The starting design is an antibody Fv modelled against KhpA, an RNA-binding protein from Eubacteriales. Its heavy-chain loops lie across the target's helices, a strand and a connecting loop, while its light chain adds charged contacts.

Target sequence: MKELVEVIARSLVDNPSEVSVNELQGEQSIILELKVAPEDMGKVIGKQGRIAKAIRTVVKAAAIKDDKKVVVEIIDVKS

Starting design: VH: QVQLQQSGPRLVRPSQTLSLTCAISGDSISKADRFWSWIRQSPSRGLEWLGRTNVYSGGRDDYAVSVKSRITVNPDTSRNQFTLQLNSVTPEDTALYYCARAGGPDPSRANTLAYWGQGTLVTVSS VL: QSALTQPASVSGSPGQSITISCTGTSSDIGRYDDVSWYQQHPDKAPKVLLYEVSERPSGVSSRFSGSKSGNTASLTISGLQAEDQADYHCSSSADDDEVVFGGGTKLTVL

In silico complex, binder last:
Amino acid sequence: MKELVEVIARSLVDNPSEVSVNELQGEQSIILELKVAPEDMGKVIGKQGRIAKAIRTVVKAAAIKDDKKVVVEIIDVKS
Amino acid sequence: QVQLQQSGPRLVRPSQTLSLTCAISGDSISKADRFWSWIRQSPSRGLEWLGRTNVYSGGRDDYAVSVKSRITVNPDTSRNQFTLQLNSVTPEDTALYYCARAGGPDPSRANTLAYWGQGTLVTVSS
Amino acid sequence: QSALTQPASVSGSPGQSITISCTGTSSDIGRYDDVSWYQQHPDKAPKVLLYEVSERPSGVSSRFSGSKSGNTASLTISGLQAEDQADYHCSSSADDDEVVFGGGTKLTVL
Repeated sequence: MKELVEVIARSLVDNPSEVSVNELQGEQSIILELKVAPEDMGKVIGKQGRIAKAIRTVVKAAAIKDDKKVVVEIIDVKS
Repeated sequence: QVQLQQSGPRLVRPSQTLSLTCAISGDSISKADRFWSWIRQSPSRGLEWLGRTNVYSGGRDDYAVSVKSRITVNPDTSRNQFTLQLNSVTPEDTALYYCARAGGPDPSRANTLAYWGQGTLVTVSS
Repeated sequence: QSALTQPASVSGSPGQSITISCTGTSSDIGRYDDVSWYQQHPDKAPKVLLYEVSERPSGVSSRFSGSKSGNTASLTISGLQAEDQADYHCSSSADDDEVVFGGGTKLTVL
């Protein structure tokens, strides 16, 4: 899951070297924290959130095979 | 728990500016995939979506055509809140105003309003 | 005038199914698969029941289902219960990055 999110995000941004994903264990789910450069935030969110939705849809489909609930959060590199 | 707490005046005179505030707890306005909206409700027109802001939209806030010339929705990251400013109000702007959040992990659509404030009844009258 | 047309009222008996329609145009419901339905009890804020035409958020009963054909979306409530008595609103994405709502439907459970 983590690598999938990284590959998708790196293909969308102008600063692929600033892309990272941190995996955290939540209570009932796995949390993937996607970090991108501040100037690339709009590229991973997209208009009306359409790109963020697409990323989450792909992750959700992949997570079905692992029988896990996966949550994607998009956060600032410096946060 | 995401909670939206509204504040602002309940009476505004015609031609003045209506300003409302929505304070956020249990979430952060600085998260990139959050869409913060204002909606109003009146007996004659039902629910009306007014507009939304996203902190990282690059100034690409979206507003309803009917109010676009008079409305601004502003995020305030330092106070974890966002505001509605509606200029040049008339009695037809009398309504129950709601703030709401869309986006985030579930549901993650900009147009699905999953969290709502308590509502503020604003009367525009002399 | 609301951009989407809903019946002003519908009624049903406990245990039955009812359907509420929401009709728009090729510039909203006909173009986008982004219909949401909201339930609103008196003096309460709306609560999302369905989004993306037919998806249910966590915690929403499977008695609520949605569909769309052409410019018309439908909410179906099966196994009607007294607490389903409320106002129901549809919404859709529209051209020019707008969101439009229906006029609302009052459901009475008899």

All structures and binding outcomes here are computed, not measured. Numbering runs sequentially along each chain, not by an antibody scheme.

Heavy-chain Ala32 and Tyr56 cover a hydrophobic patch formed by target Met41, Ile45 and Ile74, and heavy-chain Phe35 and Ala110 meet the loop around target Gln48. Salt bridges join heavy-chain Asp33 and Arg34 to target Arg56 and Glu73, and light-chain Glu52 and Asp97 to target Lys53 and Lys47, respectively.

## Round 1

Next to the starting design, the heavy-chain S57P+D106E+A110G variant is predicted to bind better. Pro57 rests against target Pro38, where serine had no lasting contact, and Glu106 grazes target Lys60. Gly110 gives up alanine's packing against target Gln48 but keeps the backbone hydrogen bond. Heavy-chain Asp33 and Tyr56 also settle onto target Ile45. No replacement can be credited alone, and all three carry forward as the working design.

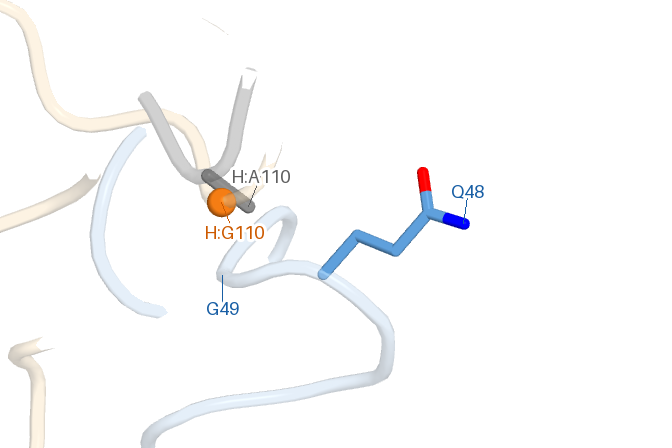
Heavy-chain A110G beside target Gln48 and Gly49, with the old side chain gray, the new one orange and target residues blue. Dashes in these pictures mark polar contacts in a single prediction; the text goes by what most predictions agree on, which may be fewer bonds.

## Round 2

With heavy-chain A32I, the binder's predicted grip is worse. Ala32 makes a backbone hydrogen bond with target Ile74, whereas the variant cannot be placed reliably. A branched side chain may crowd this close approach, though no contacts confirm it. Alanine stays.

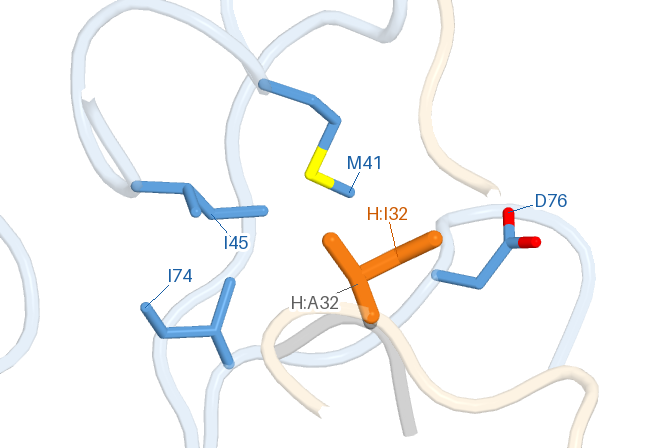
Heavy-chain A32I near target Met41, Ile45, Ile74 and Asp76.

## Round 3

In a word, the prediction for heavy-chain Y56F+P105Y is worse. In the working design, Tyr56 lies over target Met41, Gly42 and Ile45, and Pro105 against target Val71. The variant's placement is too uncertain to show whether the missing hydroxyl at 56 or the added ring at 105 matters. Neither is kept.

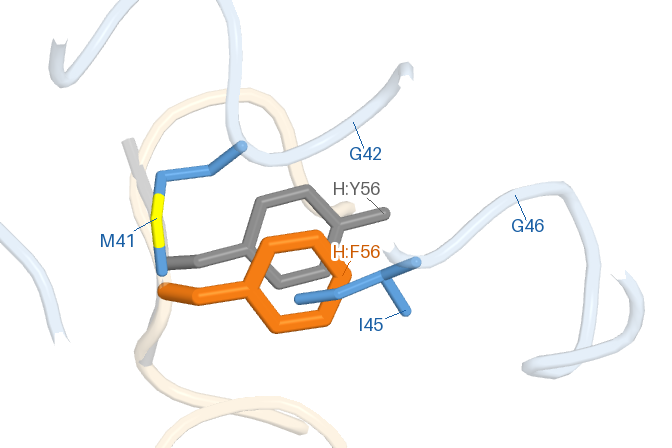
Heavy-chain Y56F near target Met41, Gly42 and Ile45.

## Round 4

The computed outcome for heavy-chain R109N, against the working design, is a gain. Arg109 hydrogen-bonds to the backbone of target Gln48, but also presses against positively charged target Arg50 and Lys53. Neutral Asn109 only brushes Gln48, which heavy-chain Asn111 now contacts. Relief of charge repulsion probably outweighs the lost bond. R109N joins the working design.

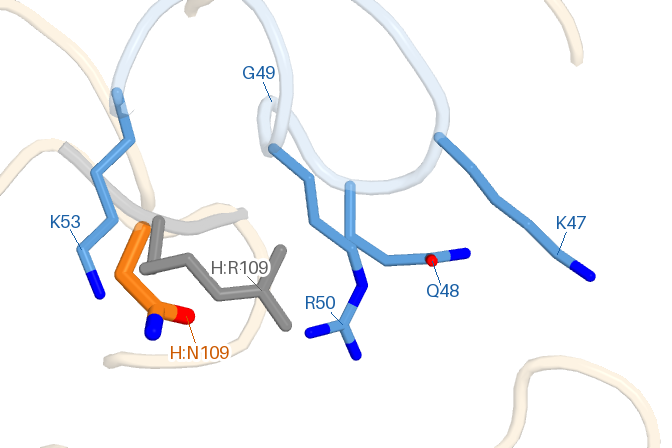
Heavy-chain R109N among target Gln48, Arg50 and Lys53.

## Round 5

Heavy-chain G110Y + light-chain Y32S renders the binder far less potent in the prediction. Tyr110 leans on target Gln48 and Gly49 but loses glycine's backbone hydrogen bond, and heavy-chain Phe35, Arg52 and Asn111 lose contacts with that loop. Light-chain Ser32 gives up only a faint touch on target Arg50. Bulk at 110 is the likelier cause, though it is not isolated, and both are dropped.

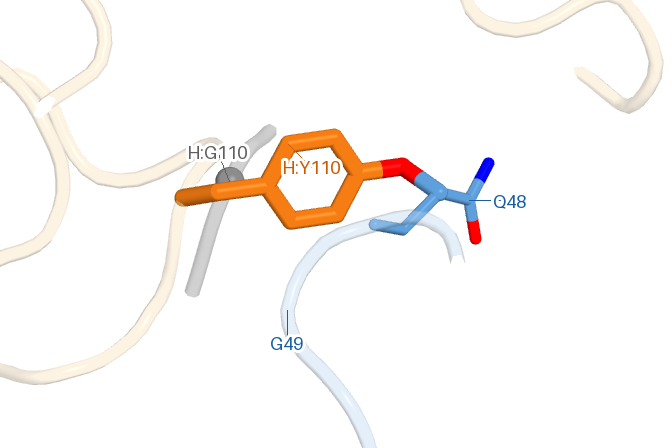
Heavy-chain G110Y beside target Gln48 and Gly49.

## Round 6

Next to the working design, heavy-chain P57S+R60G+S108A is expected to bind worse. Ser57 loses proline's contact with target Pro38, and Ala108, lacking a hydroxyl, touches target Arg56 without serine's hydrogen bond. Gly60 removes a positive charge near target Lys47, apparently too little compensation. The working design stands.

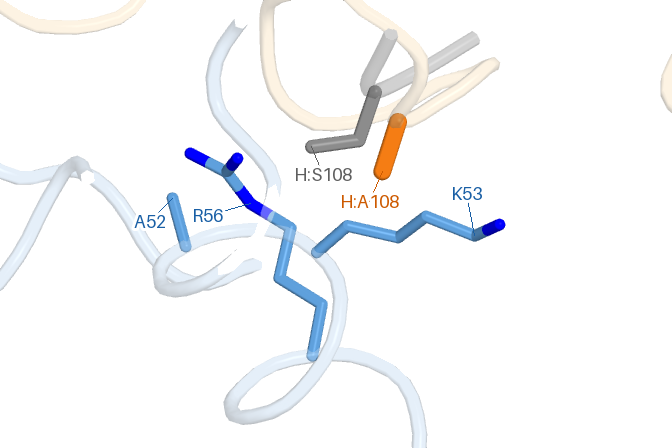
Heavy-chain S108A near target Ala52, Lys53 and Arg56.

## Round 7

With heavy-chain A32M, the modelled grip is about the same. Ala32 now only skims target Met41, Ile45 and Ile74, while methionine nestles against Met41 and Ile74 and bonds to the latter backbone to backbone. Its flexible chain may fit where branched isoleucine does not, but the added contact brings no clear benefit, so alanine remains.

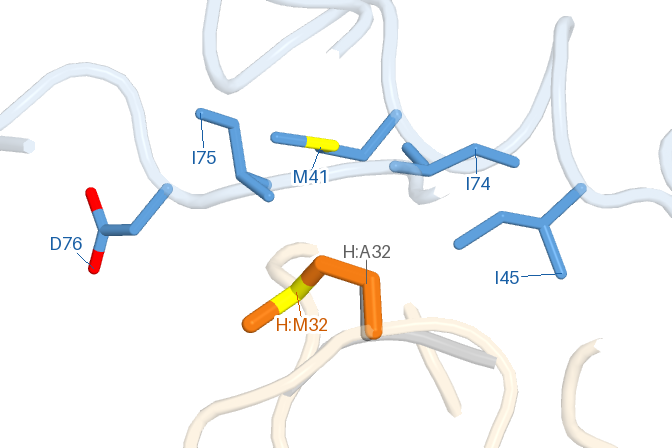
Heavy-chain A32M near target Met41, Ile45 and Ile74.

## Round 8

Summed up in a word, predicted binding for heavy-chain Y56E is worse. Tyrosine's ring covers target Met41, Gly42 and Ile45, which glutamate hardly reaches. A helical glycine leaves a shallow spot that plausibly suits a flat ring, and the nonpolar neighbours offer a carboxylate no partner. Tyr56 stays.

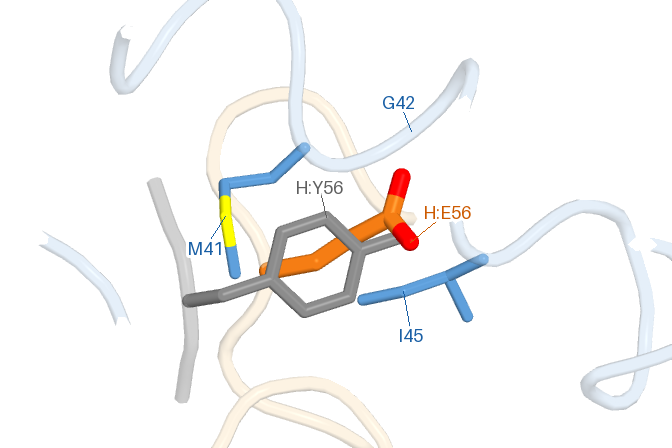
Heavy-chain Y56E beside target Met41, Gly42 and Ile45.

## Round 9

The predicted outcome for heavy-chain S108K + light-chain D34G is a large loss. Ser108 sits against target Lys53 and hydrogen-bonds to target Arg56; lysine merely grazes Lys53 and may be repelled by both. Light-chain position 34 has no stable target contact either way. A new salt bridge from light-chain Asp95 to target Arg50 does not rescue the pair, which is discarded.

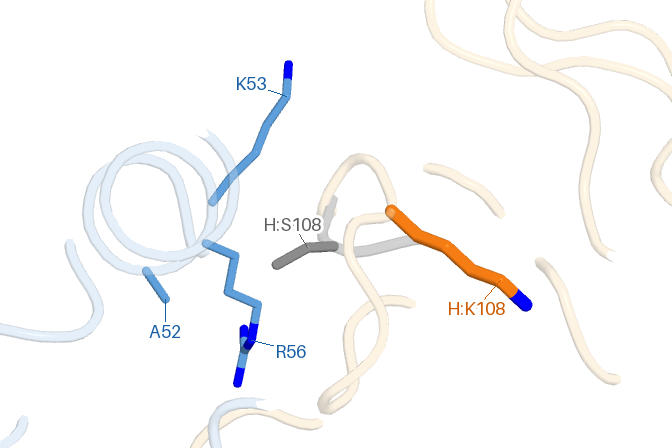
Heavy-chain S108K near target Ala52, Lys53 and Arg56.

## Round 10

Heavy-chain P105Q makes the binder less potent in the model. Glutamine keeps proline's contact with target Val71 and adds hydrogen bonds to target Arg56, Glu73 and the Val72 backbone, although heavy-chain Arg52 leaves target Gln48. These contacts do not readily explain the loss; perhaps proline's rigidity holds the loop in shape. Pro105 is retained.

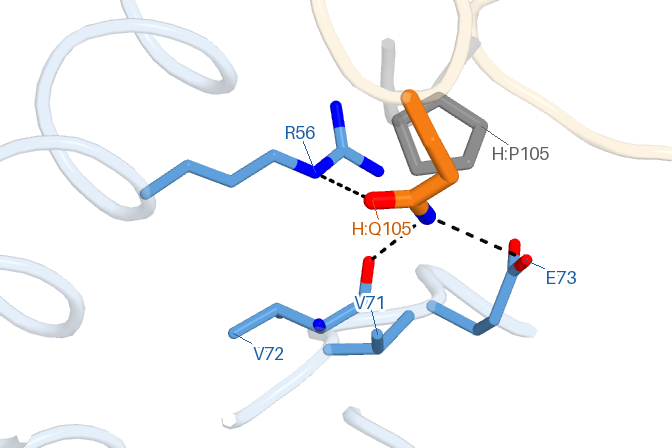
Heavy-chain P105Q among target Arg56, Val71, Val72 and Glu73.

## Round 11

Compared with the working design, heavy-chain G110E is predicted to bind far worse. The backbone hydrogen bond to target Gln48 disappears, and glutamate makes only glancing contact with Gln48 and target Arg50. Heavy-chain Arg52 and Asn111 also come away from Gln48. This single replacement suggests that close backbone approach matters more here than complementary charge. Glycine stays.

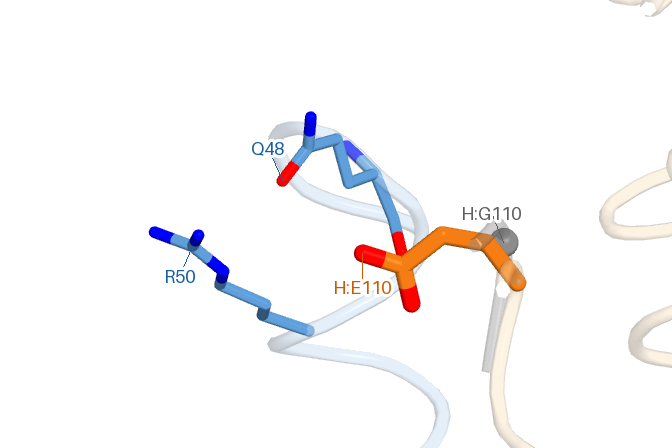
Heavy-chain G110E beside target Gln48 and Arg50.

## Round 12

With heavy-chain A32M+R52Y+S108W, the computed grip is worse. Met32 reaches target Met41 and Asp76, but Tyr52 has less contact with target Gln48 than arginine does, and Trp108 forfeits the hydrogen bond to target Arg56. New light-chain contacts with target Gln48 and Arg50 do not compensate. Since A32M alone is neutral, suspicion falls on the other two. None is adopted.

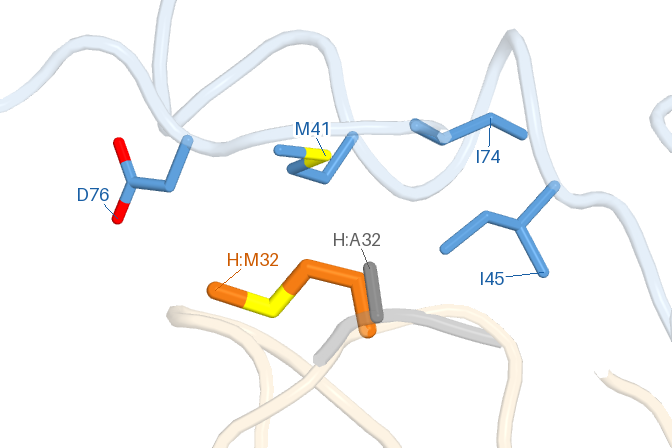
Heavy-chain A32M near target Met41, Ile74 and Asp76.

## Round 13

In brief, the prediction for heavy-chain S108Q+N109R+G110T is far worse. Gln108 touches target Arg56 without serine's hydrogen bond, and Arg109 finds no lasting partner. Thr110 trades the backbone bond with target Gln48 for packing, and heavy-chain Gly104 loses its bond to Arg56. The whole loop may be shifting, and all three are set aside.

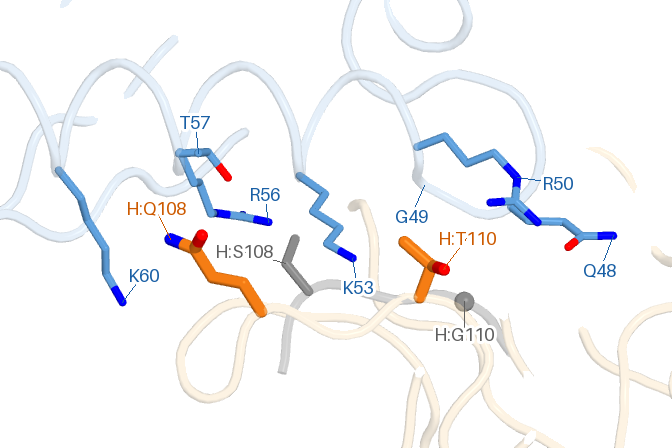
Heavy-chain S108Q+G110T near target Gln48, Gly49, Lys53 and Arg56.

## Round 14

For heavy-chain D33Y+P105L, the modelled outcome is a large loss. Tyr33 keeps contact with target Ile45 and adds target Ala52, but cannot replace aspartate's salt bridge to target Arg56. Leu105 still meets target Val71, yet lacks proline's constraint. The lost charge pair and a looser loop could both contribute. Neither replacement is kept.

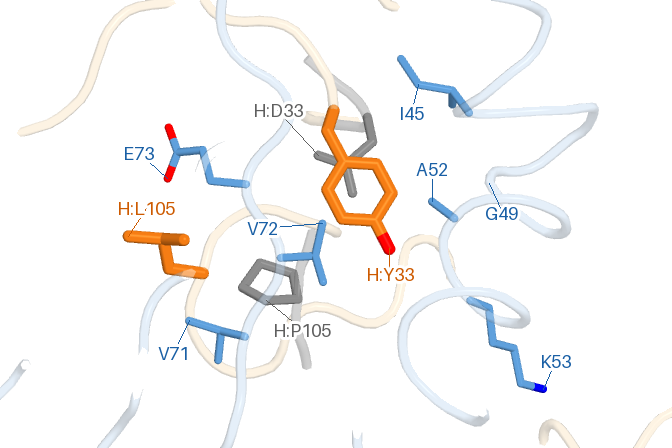
Heavy-chain D33Y+P105L near target Ile45, Ala52, Val71 and Glu73.

## Round 15

Heavy-chain R60L + light-chain E52V leaves the binder with far lower predicted potency. Leu60 removes a like charge near target Lys47 and makes no stable contact. Light-chain Val52 still touches target Lys53, but glutamate's salt bridge is gone. That seems the likelier cause, although the pair is never separated. The working design is unchanged.

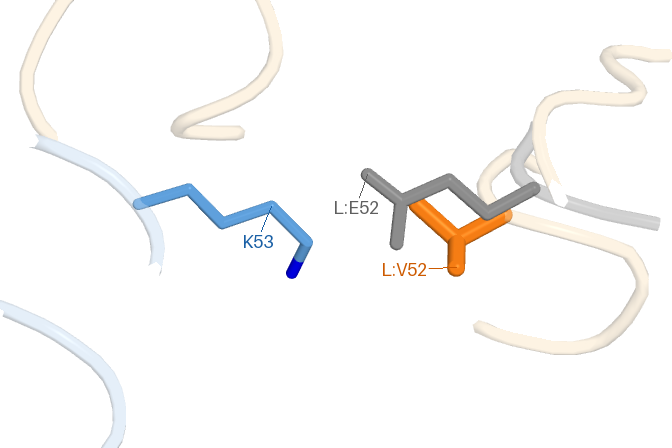
Light-chain E52V beside target Lys53.

## Round 16

Next to the working design, heavy-chain F35A+S108Y is computed to bind worse. Alanine cannot reach target Gln48 and Gly49, which the Phe35 ring covers, and heavy-chain Arg52 also loses Gln48. Tyr108 lies along target Arg56 and Lys60 without serine's hydrogen bond. Either change could be costly, and both are dropped.

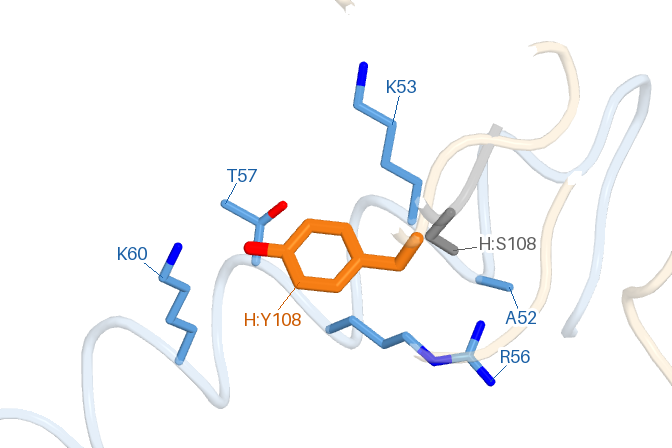
Heavy-chain S108Y near target Lys53, Arg56 and Lys60.

## Round 17

With heavy-chain R60K + light-chain R31G, the predicted grip is better. Arg60 sits near target Lys47, whereas Lys60, though still positive, shows no such approach. Light-chain position 31 has no lasting target contact before or after. Reduced repulsion is plausible, but the contacts explain little and cannot divide the credit. Both are carried forward.

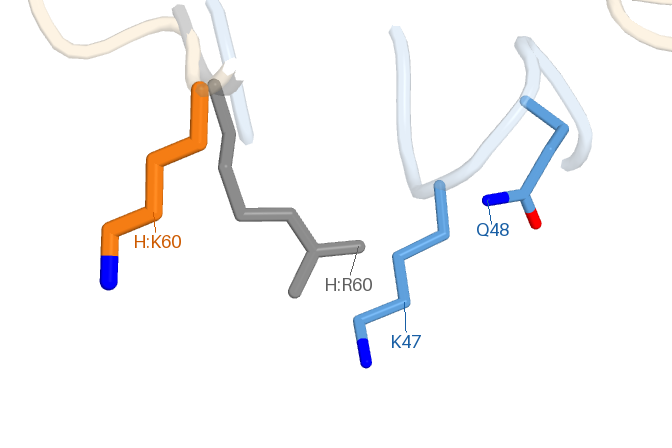
Heavy-chain R60K near target Lys47 and Gln48.

## What the predictions favor

The best design overall carries heavy-chain S57P+R60K+D106E+R109N+A110G and light-chain R31G. It is predicted to bind far better than the start, with moderate confidence in the modelled interface.

Final design: VH: QVQLQQSGPRLVRPSQTLSLTCAISGDSISKADRFWSWIRQSPSRGLEWLGRTNVYPGGKDDYAVSVKSRITVNPDTSRNQFTLQLNSVTPEDTALYYCARAGGPEPSNGNTLAYWGQGTLVTVSS VL: QSALTQPASVSGSPGQSITISCTGTSSDIGGYDDVSWYQQHPDKAPKVLLYEVSERPSGVSSRFSGSKSGNTASLTISGLQAEDQADYHCSSSADDDEVVFGGGTKLTVL

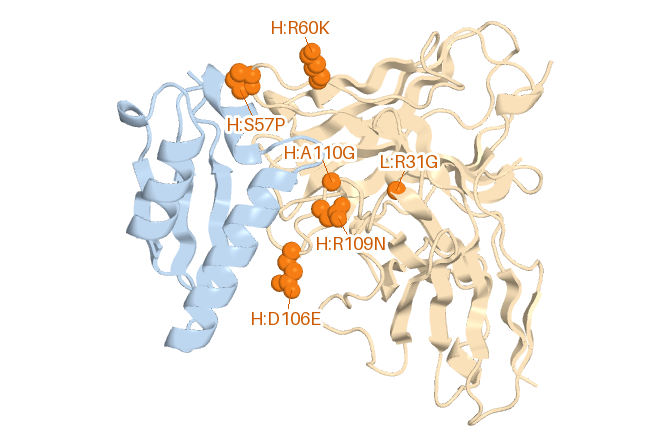
The final complex, with the target pale blue, the binder pale orange and side chains that differ from the start as orange spheres.

At the target's Gln48 loop, the predictions favor heavy-chain Gly110 for a close backbone hydrogen bond, supported by heavy-chain Phe35, Arg52 and Asn111. Along the nonpolar surfaces, they favor tyrosine at heavy-chain 56, proline at 105 and probably proline at 57. Alanine suffices at heavy-chain 32, where methionine is tolerated and isoleucine is not.

The target's basic residues appear to want acidic or small polar partners: heavy-chain Asp33 and Ser108 for Arg56, light-chain Glu52 for Lys53 and light-chain Asp97 for Lys47. Support for the first three comes from combined replacements, and for the last from contacts alone. Positive charge has a place at heavy-chain Lys31 and Arg34, which pair with target Glu73, but neutral asparagine is preferred to arginine at heavy-chain 109.

The predictions argue against bulk at heavy-chain 110, positive charge beside target Arg50 and Lys53, and trading an existing salt bridge or the backbone bond to target Gln48 for more packing.